# Reading the interface between a minibinder and a Vibrio BON domain protein

The target is a BON domain-containing protein from Vibrio, and the sequence shown may be a single domain of it. The binding site runs along a helix and takes in neighbouring strands and loops.

Target sequence: AAIGNKAPFKGKARVVASSYNGTVVLMGQAPTQDLINEFENKAREVKGVKNIHNQIKQKEPLSVTQISNDSWITTKVKSALLTDSELNGVKVKVITEDSDVFLFGYVTPEQSERATEIARNISGVKQVVKGFQSGDEKPLEVEEPEAANSE

The binder is a helical miniprotein of 93 residues.

Starting sequence: SKALRIFVEILEDFTIEQLIIFAENMKAALKNKKLSKEFKEEFKKENPNGAAAAFSKFFIKNIDEEFADKFIELAKNGASKEELFEFAKKYLQ

This is the structural model for those sequences.
Amino acid sequence: AAIGNKAPFKGKARVVASSYNGTVVLMGQAPTQDLINEFENKAREVKGVKNIHNQIKQKEPLSVTQISNDSWITTKVKSALLTDSELNGVKVKVITEDSDVFLFGYVTPEQSERATEIARNISGVKQVVKGFQSGDEKPLEVEEPEAANSE
Amino acid sequence: SKALRIFVEILEDFTIEQLIIFAENMKAALKNKKLSKEFKEEFKKENPNGAAAAFSKFFIKNIDEEFADKFIELAKNGASKEELFEFAKKYLQ
């Protein structure tokens, strides 16, 4: 998440990049659309990037107070996920930007819905953006070769 | 060490910017018992029986002003998140 960590515009842009398995989400604020596009173009140049979701807004950078609030939202959401019995052993990455919670992970649809519901119910969350990638757990152990025999 | 692992897993999802601000808030809370109490109560309001309690207990028991000062210094001097978390793990055991 270092692509825009040191923007060339003396505090006029604030960009955070997060990646998971080739998907990159760009978040933050920048003064012009040209700069927003430039950050996306630079992100596309990084090896391994498969998809980019550009969520950078054309507005003033967040205040220190809002950035602090975002960290508390992450704390609350992540704590709830880490201690949920149905999500035991499931890795979910939580990024909060301007009270929007972005969830990433390699999960089943049921795990996705559970994590989203938990996050949505945390106070201060404006919305939850699902960045989950669908994945089967381990292949089911098939004990029956009978299909081959019946033919 | 479970509490430490939970503490680290939560902070791993913070951005560098959030880590610096978190550490500065932590330092301020450690200096002021009223702020420390308010900090604990904020977590209890959201989840009084649950998930944030382990994080809050670990934070209050194990974090001191010296840790906060060093963490902030490292972060502001350009330490990577990996370097910051290695420092934290060694310091907190």

All structures and all shifts in binding described here come from computation, and none has been checked by experiment. Each mutant is made from the parent sequence, meaning the best design so far, and is compared with it.

## Binder helix 1 and the adjoining loop

Q: Binder I10, in helix 1, rests against target T75 and K78, while binder F14, in the following loop, lies on target S71 and T74. What happens with I10H and F14R together?

A: Predicted affinity is far lower, and the parent sequence stays. The mutant cannot be placed reliably on the target, so its contacts are unknown. Replacing hydrophobic side chains with polar or charged ones probably spoils the packing on the target helix, though neither edit can be blamed separately.

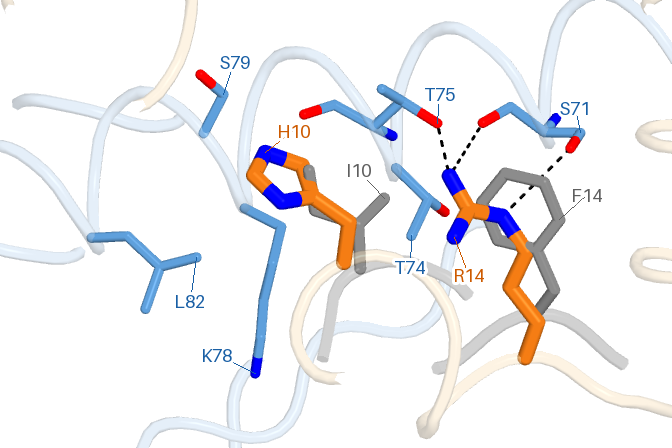
I10H and F14R near target S71, T74, T75 and K78, with old side chains in gray, new ones in orange and target residues in blue. Throughout, dashed lines are the polar contacts of just the one model drawn; the text goes by what most predictions agree on, which may be fewer bonds.

Q: Binder D13, in helix 1, touches target K78, K93 and V94, forming a salt bridge to K78 and a hydrogen bond to the V94 backbone. How does D13I fare when paired with I10H?

A: The pair is expected to hurt badly and is dropped. No dependable bound arrangement emerges. An isoleucine side chain can make neither of aspartate's polar interactions, but I10H is shared with the previous mutant and could account for both results.

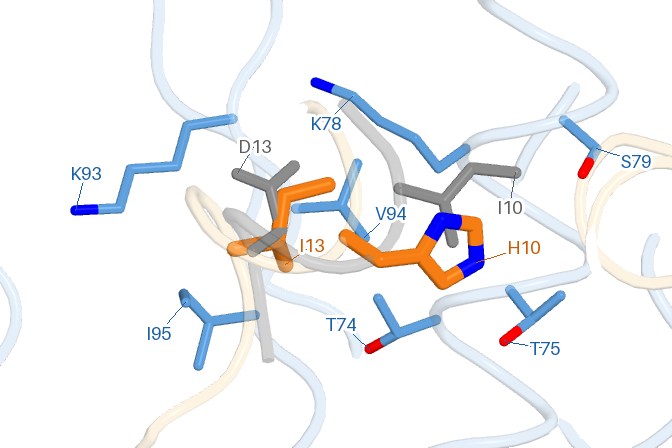
D13I and I10H, with the mutant laid onto the earlier design's pose beside target T75, K78, K93 and V94.

## Binder helices 2 and 3

Q: Binder I21, in helix 2, sits against target V64, I67 and S68. What does I21P do?

A: The modelled interface improves, and I21P joins the parent sequence. Proline touches target V64 and S68. Binder Q18, F22 and E42 gain contacts with target I67, S71 and K76, respectively, while binder A51 leaves target S79 and binder F55 leaves target T75. Proline often disrupts helices, but here it may adjust the local shape so that the binder seats differently.

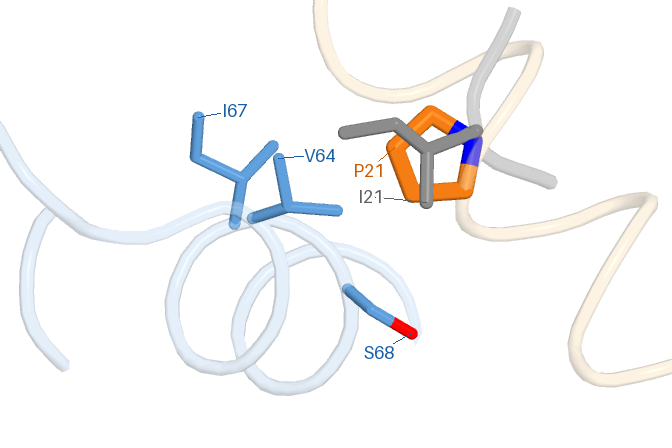
I21P beside target V64, I67 and S68.

Q: Binder F39, in helix 3, meets the aromatic ring of target W72. How does F39M compare?

A: Predicted affinity increases, so F39M is carried forward. Methionine still lies against target W72. Binder F55 gains contact with target S79, and binder E42 loses its contacts with W72. A flexible, unbranched side chain may follow the tryptophan surface better than a rigid ring does.

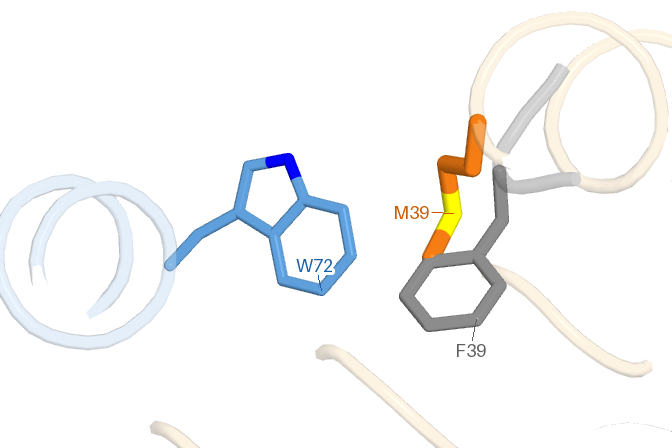
F39M next to target W72.

Q: With binder M39 now resting on target W72, what follows from M39L?

A: This mutant is inferior by the score, and methionine stays. Leucine also reaches target W72, and some contacts appear elsewhere, but binder P21 loses its packing with target I67 and its backbone hydrogen bond to target S68. Hydrophobicity alone seems insufficient, and leucine's branched shape may fit less well.

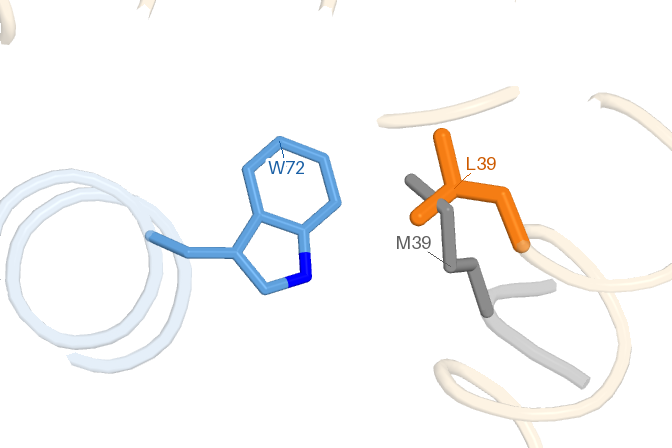
M39L next to target W72.

Q: Binder E46, in helix 3, touches I122 in a target loop and hydrogen-bonds to the backbone and side chain of target S123. What is the effect of shortening it with E46D?

A: The edit is expected to help and enters the parent sequence. Aspartate preserves those interactions, packs against target S123 and K76, and forms a salt bridge with K76. The shorter side chain probably places its carboxylate where it can serve the loop and the lysine at once.

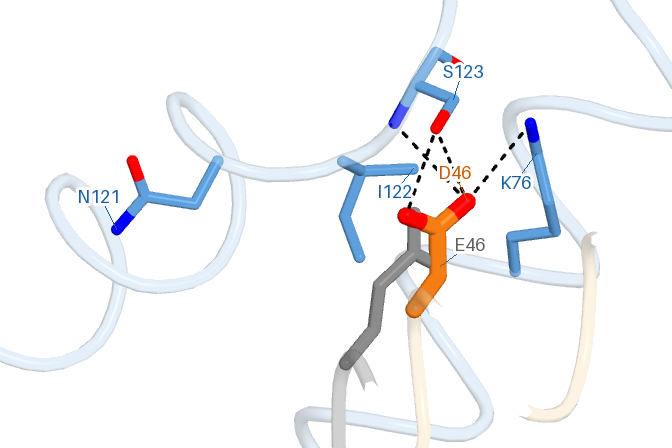
E46D among target K76, N121, I122 and S123.

## Binder helix 4

Q: In helix 4, binder A51 touches target T83, whereas binder F59 has no consistent target contact. What comes of A51E with F59M?

A: Predicted affinity is higher, and both edits are kept. Binder E51 remains on target T83, and M59 stays out of regular contact. Binder N47 gains a hydrogen bond to target S79, and binder A52 settles against target T83. The benefit may be an indirect repositioning of this region, and it cannot be assigned to either edit.

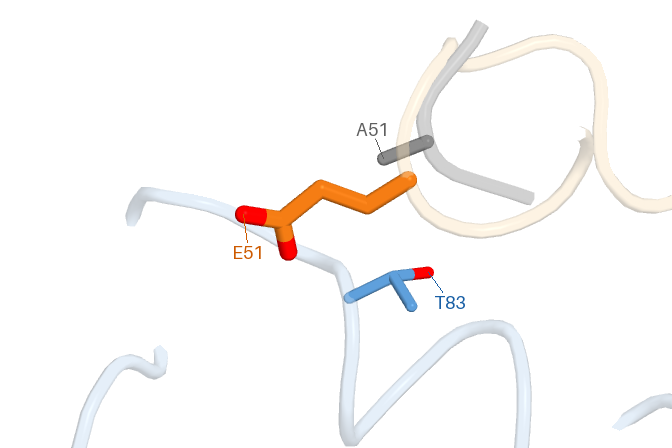
A51E beside target T83.

## Along the target helix

Q: Binder P21 now contacts target V64, I67 and S68, and its backbone hydrogen-bonds to S68. How does P21K turn out?

A: The modelled interface deteriorates, so proline is retained. Lysine touches the same residues but lacks the backbone hydrogen bond. Binder Q18, F22 and A52 also lose their packing with target I67, S71 and T83, respectively. This fits the idea that compact, rigid proline helps seat the surrounding interface.

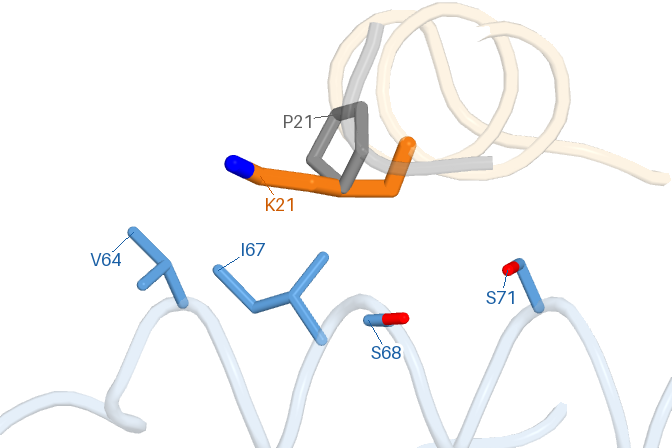
P21K near target V64, I67, S68 and S71.

Q: Binder I10 lies against target T75 and K78. What happens when I10M puts another hydrophobic residue there?

A: Predicted affinity decreases sharply, and the edit is discarded. Methionine meets the same partners, while binder N49 and A52 lose their contacts with target T83. The local contacts do not explain so large an effect. Isoleucine's shorter, branched shape may set a spacing on which distant contacts depend.

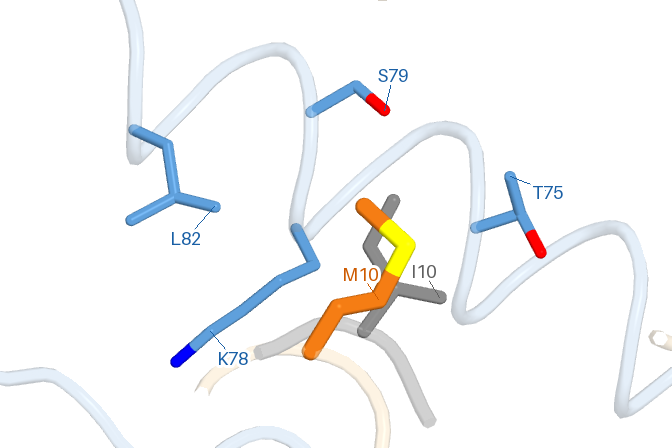
I10M with target T75, K78, S79 and L82.

Q: Neither binder K2, in helix 1, nor binder N62, in helix 4, is in lasting contact with the target. What do K2R and N62K do together?

A: Predicted affinity is essentially unchanged, and the parent sequence stands. Binder R2 hydrogen-bonds to the backbone of target L82, while K62 finds no regular partner. A bond at the rim may be worth little because water competes for it.

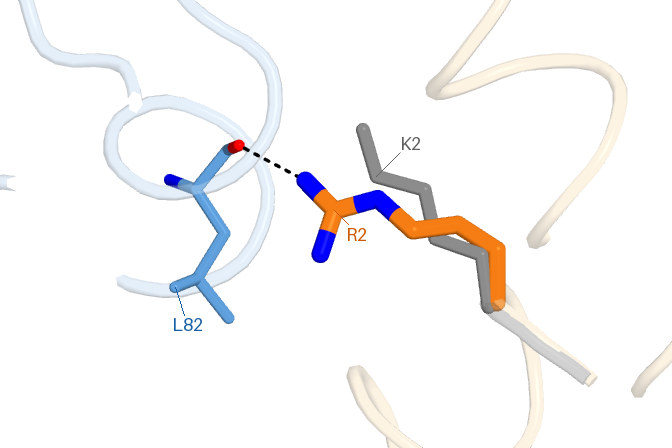
K2R near target L82.

Q: Binder N25, in helix 2, only grazes target S68. What results from lengthening it with N25Q?

A: The mutant is about level by the score and is not adopted. Glutamine forms a hydrogen bond to target S68, but the cost of ordering a longer side chain may cancel the gain.

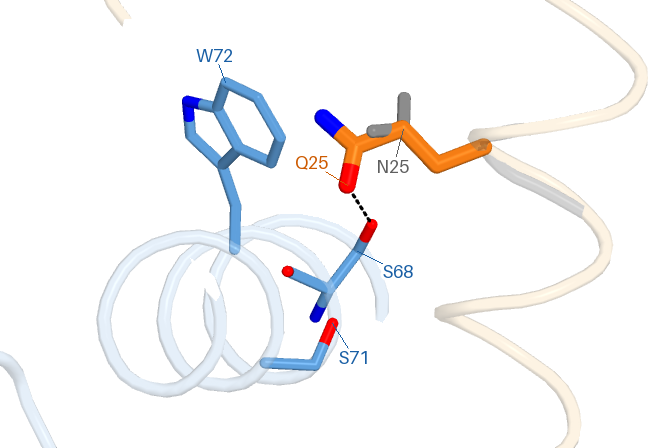
N25Q beside target S68, S71 and W72.

## Around target W72, K76 and S123

Q: Binder E42, in helix 3, touches target K76 and S123 and makes a salt bridge with K76. How does E42R fare?

A: It is far inferior by the score, so glutamate remains. Arginine holds no stable target contact. Binder N47 loses its hydrogen bonds to target K76 and S79, as does binder N49 to target T83, although binder I10 gains contact with target S79. Repulsion from the lysine probably unsettles the binder loop after helix 3.

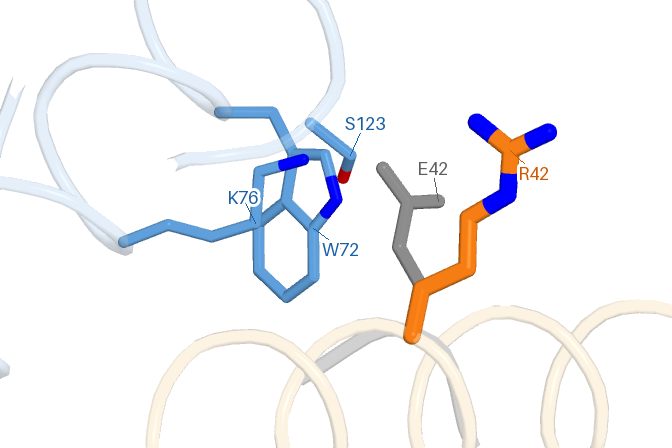
E42R with target W72, K76 and S123.

Q: Binder M39 presses against target W72. What is the outcome of M39D?

A: The modelled interface deteriorates greatly, and the edit is rejected. Aspartate makes no sustained contact with the target, and binder A52 comes away from target T83. A short, charged side chain is presumably ill suited to covering the largely nonpolar tryptophan ring.

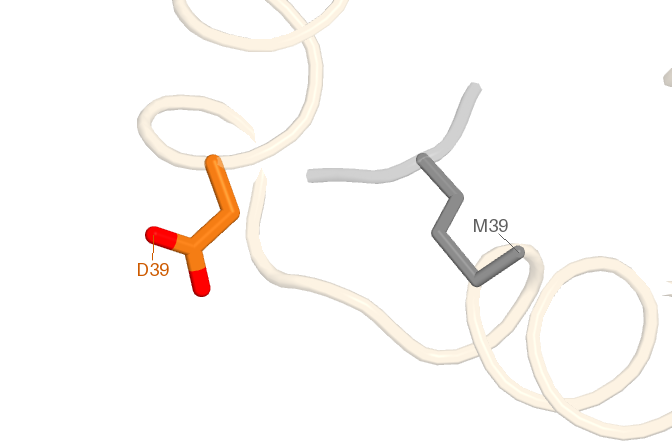
M39D, with the old binder laid onto the new pose and no target residue close enough to be drawn.

Q: Binder D46 forms a salt bridge with target K76, touches I122 and hydrogen-bonds to S123. Binder F55, in helix 4, just brushes target S79. What happens with D46Y and F55Y?

A: Predicted affinity is much lower, and neither edit is kept. Binder Y46 retains only the contact with target I122, and Y55 has no consistent partner. Binder N47 trades its hydrogen bonds to target K76 and S79 for bonding to T83. Loss of the aspartate's polar network is a likely cause, although F55Y may contribute.

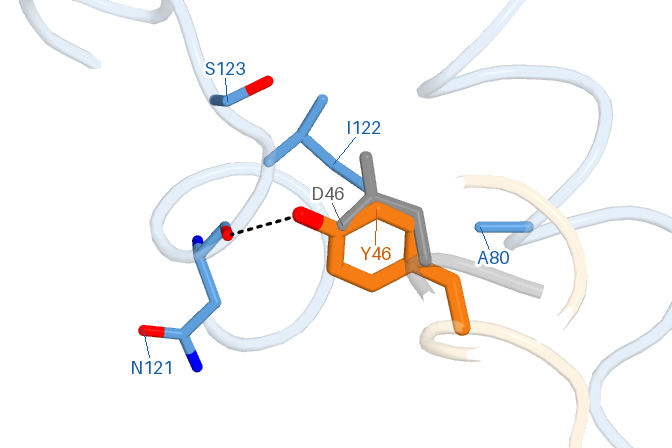
D46Y, with the old binder laid onto the new pose near target A80, N121, I122 and S123.

## Around target L82 and T83

Q: Binder E51 leans on target T83. What does reversing its charge with E51R do?

A: Predicted affinity holds about steady, and the parent sequence keeps glutamate. Arginine still touches target T83 and adds a hydrogen bond to its backbone. Charge seems to matter little beside this neutral residue.

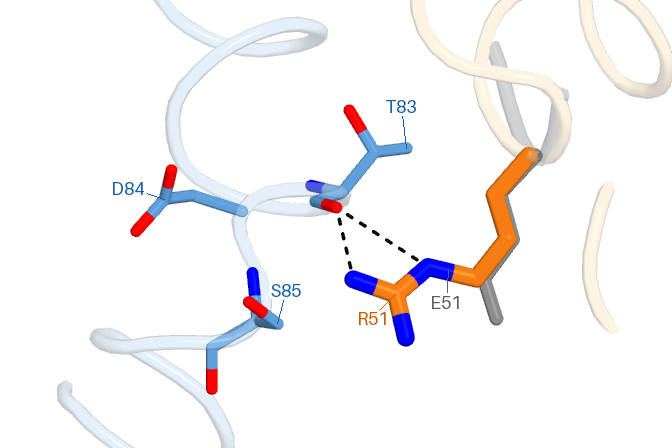
E51R near target T83, D84 and S85.

Q: Binder E9, in helix 1, lies against target L82. What does the reversal E9K do?

A: It is expected neither to help nor to hurt, and it is not carried forward. Lysine maintains the contact with target L82, probably through the nonpolar stretch of side chain that it shares with glutamate.

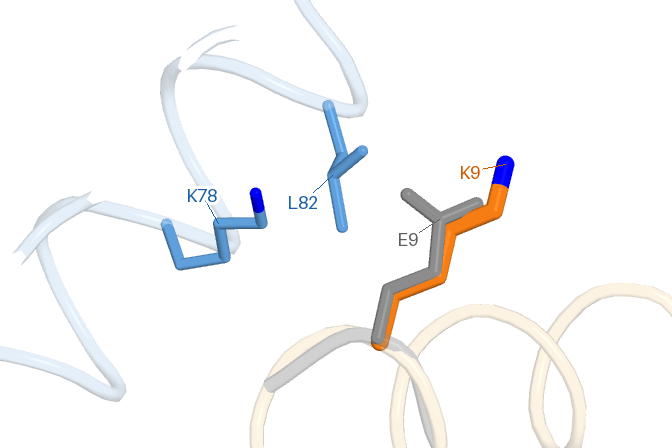
E9K beside target K78 and L82.

## Where the target's strands meet its helix

Q: Binder T15, in the loop before helix 2, touches target V16. Binder Q18, in helix 2, contacts target I67 and S71 and hydrogen-bonds to the backbone of target T96. How do T15Y and Q18Y fare together?

A: Predicted affinity decreases steeply, and the pair is set aside. Binder Y15 touches target V16 and I95 and hydrogen-bonds to the target A17 backbone. Binder Y18 stays on target I67 and hydrogen-bonds to target R14 and E97 and, through its backbone, S71. However, the bond to target T96 disappears, binder E17 and P21 lose packing with target R14 and V64, respectively, and binder N47 loses its bond to target K76. The bulky rings may win new contacts by displacing more useful ones, and either edit could be responsible.

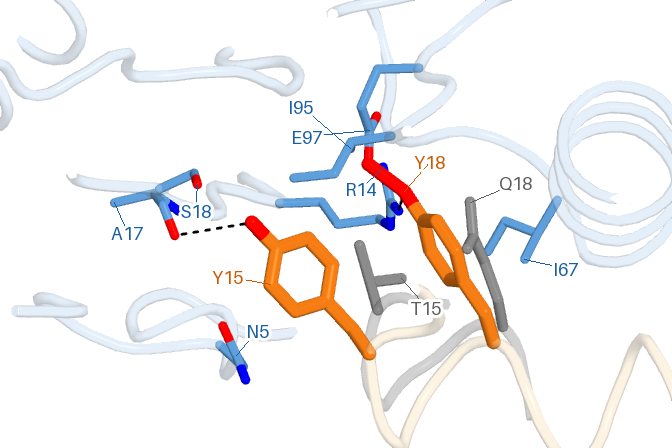
T15Y and Q18Y among target R14, A17, I67, I95 and E97.

Q: Binder F14 covers target S71 and T74, while binder E66, in helix 5, has no regular target contact. What follows from F14M with E66K?

A: The modelled interface is about as good as before, and the parent sequence is unchanged. Binder M14 touches target S71 but not T74, binder K66 remains unengaged, and binder E17 loses its packing with target R14. An aromatic ring appears dispensable at binder position 14, unless E66K masks a loss.

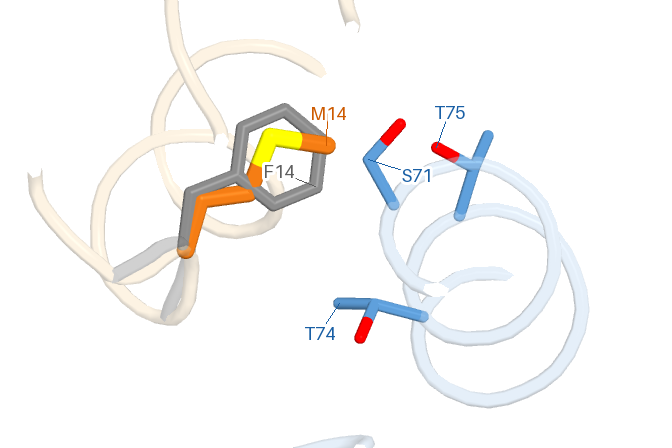
F14M beside target S71, T74 and T75.

## The whole interface

The best design carries I21P, F39M, E46D, A51E and F59M. Its predicted affinity is far higher than that of the starting design, and its interface is modelled with confidence.

Final sequence: SKALRIFVEILEDFTIEQLIPFAENMKAALKNKKLSKEMKEEFKKDNPNGEAAAFSKFMIKNIDEEFADKFIELAKNGASKEELFEFAKKYLQ

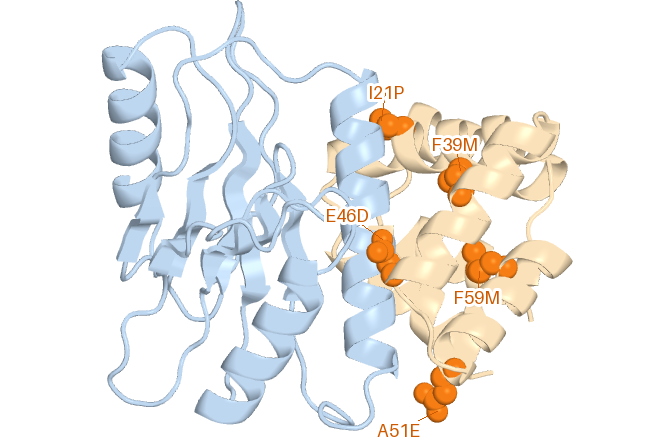
The whole final complex, with the target in pale blue, the binder in pale orange and the side chains that differ from the start as orange spheres.

Along the target helix, the predictions favor nonpolar side chains of particular shapes. These are isoleucine at binder position 10 against target T75 and K78, proline at 21 against target V64, I67 and S68, and methionine at 39 against target W72.

They also favor acidic residues facing target K76 and S123, with glutamate at binder position 42 and the shorter aspartate at 46. In the final model, binder D13 and E17 likewise pair with target K78 and R14, and binder Q18, N47 and N49 supply hydrogen bonds, though no mutant isolates their contributions.

Binder positions 9 and 51 accept either charge in the predictions, and extra hydrogen bonds from positions 2, 25 and 51 bring no clear gain. The predictions disfavor methionine at binder position 10, lysine at 21, leucine or especially aspartate at 39, and arginine at 42. They also argue against the paired edits that put polar residues at 10 and 14, histidine at 10 with isoleucine at 13, or tyrosines at 15 and 18 or at 46 and 55. Overall, they favor close shape matching on the helix and well-placed acids over simply adding contacts.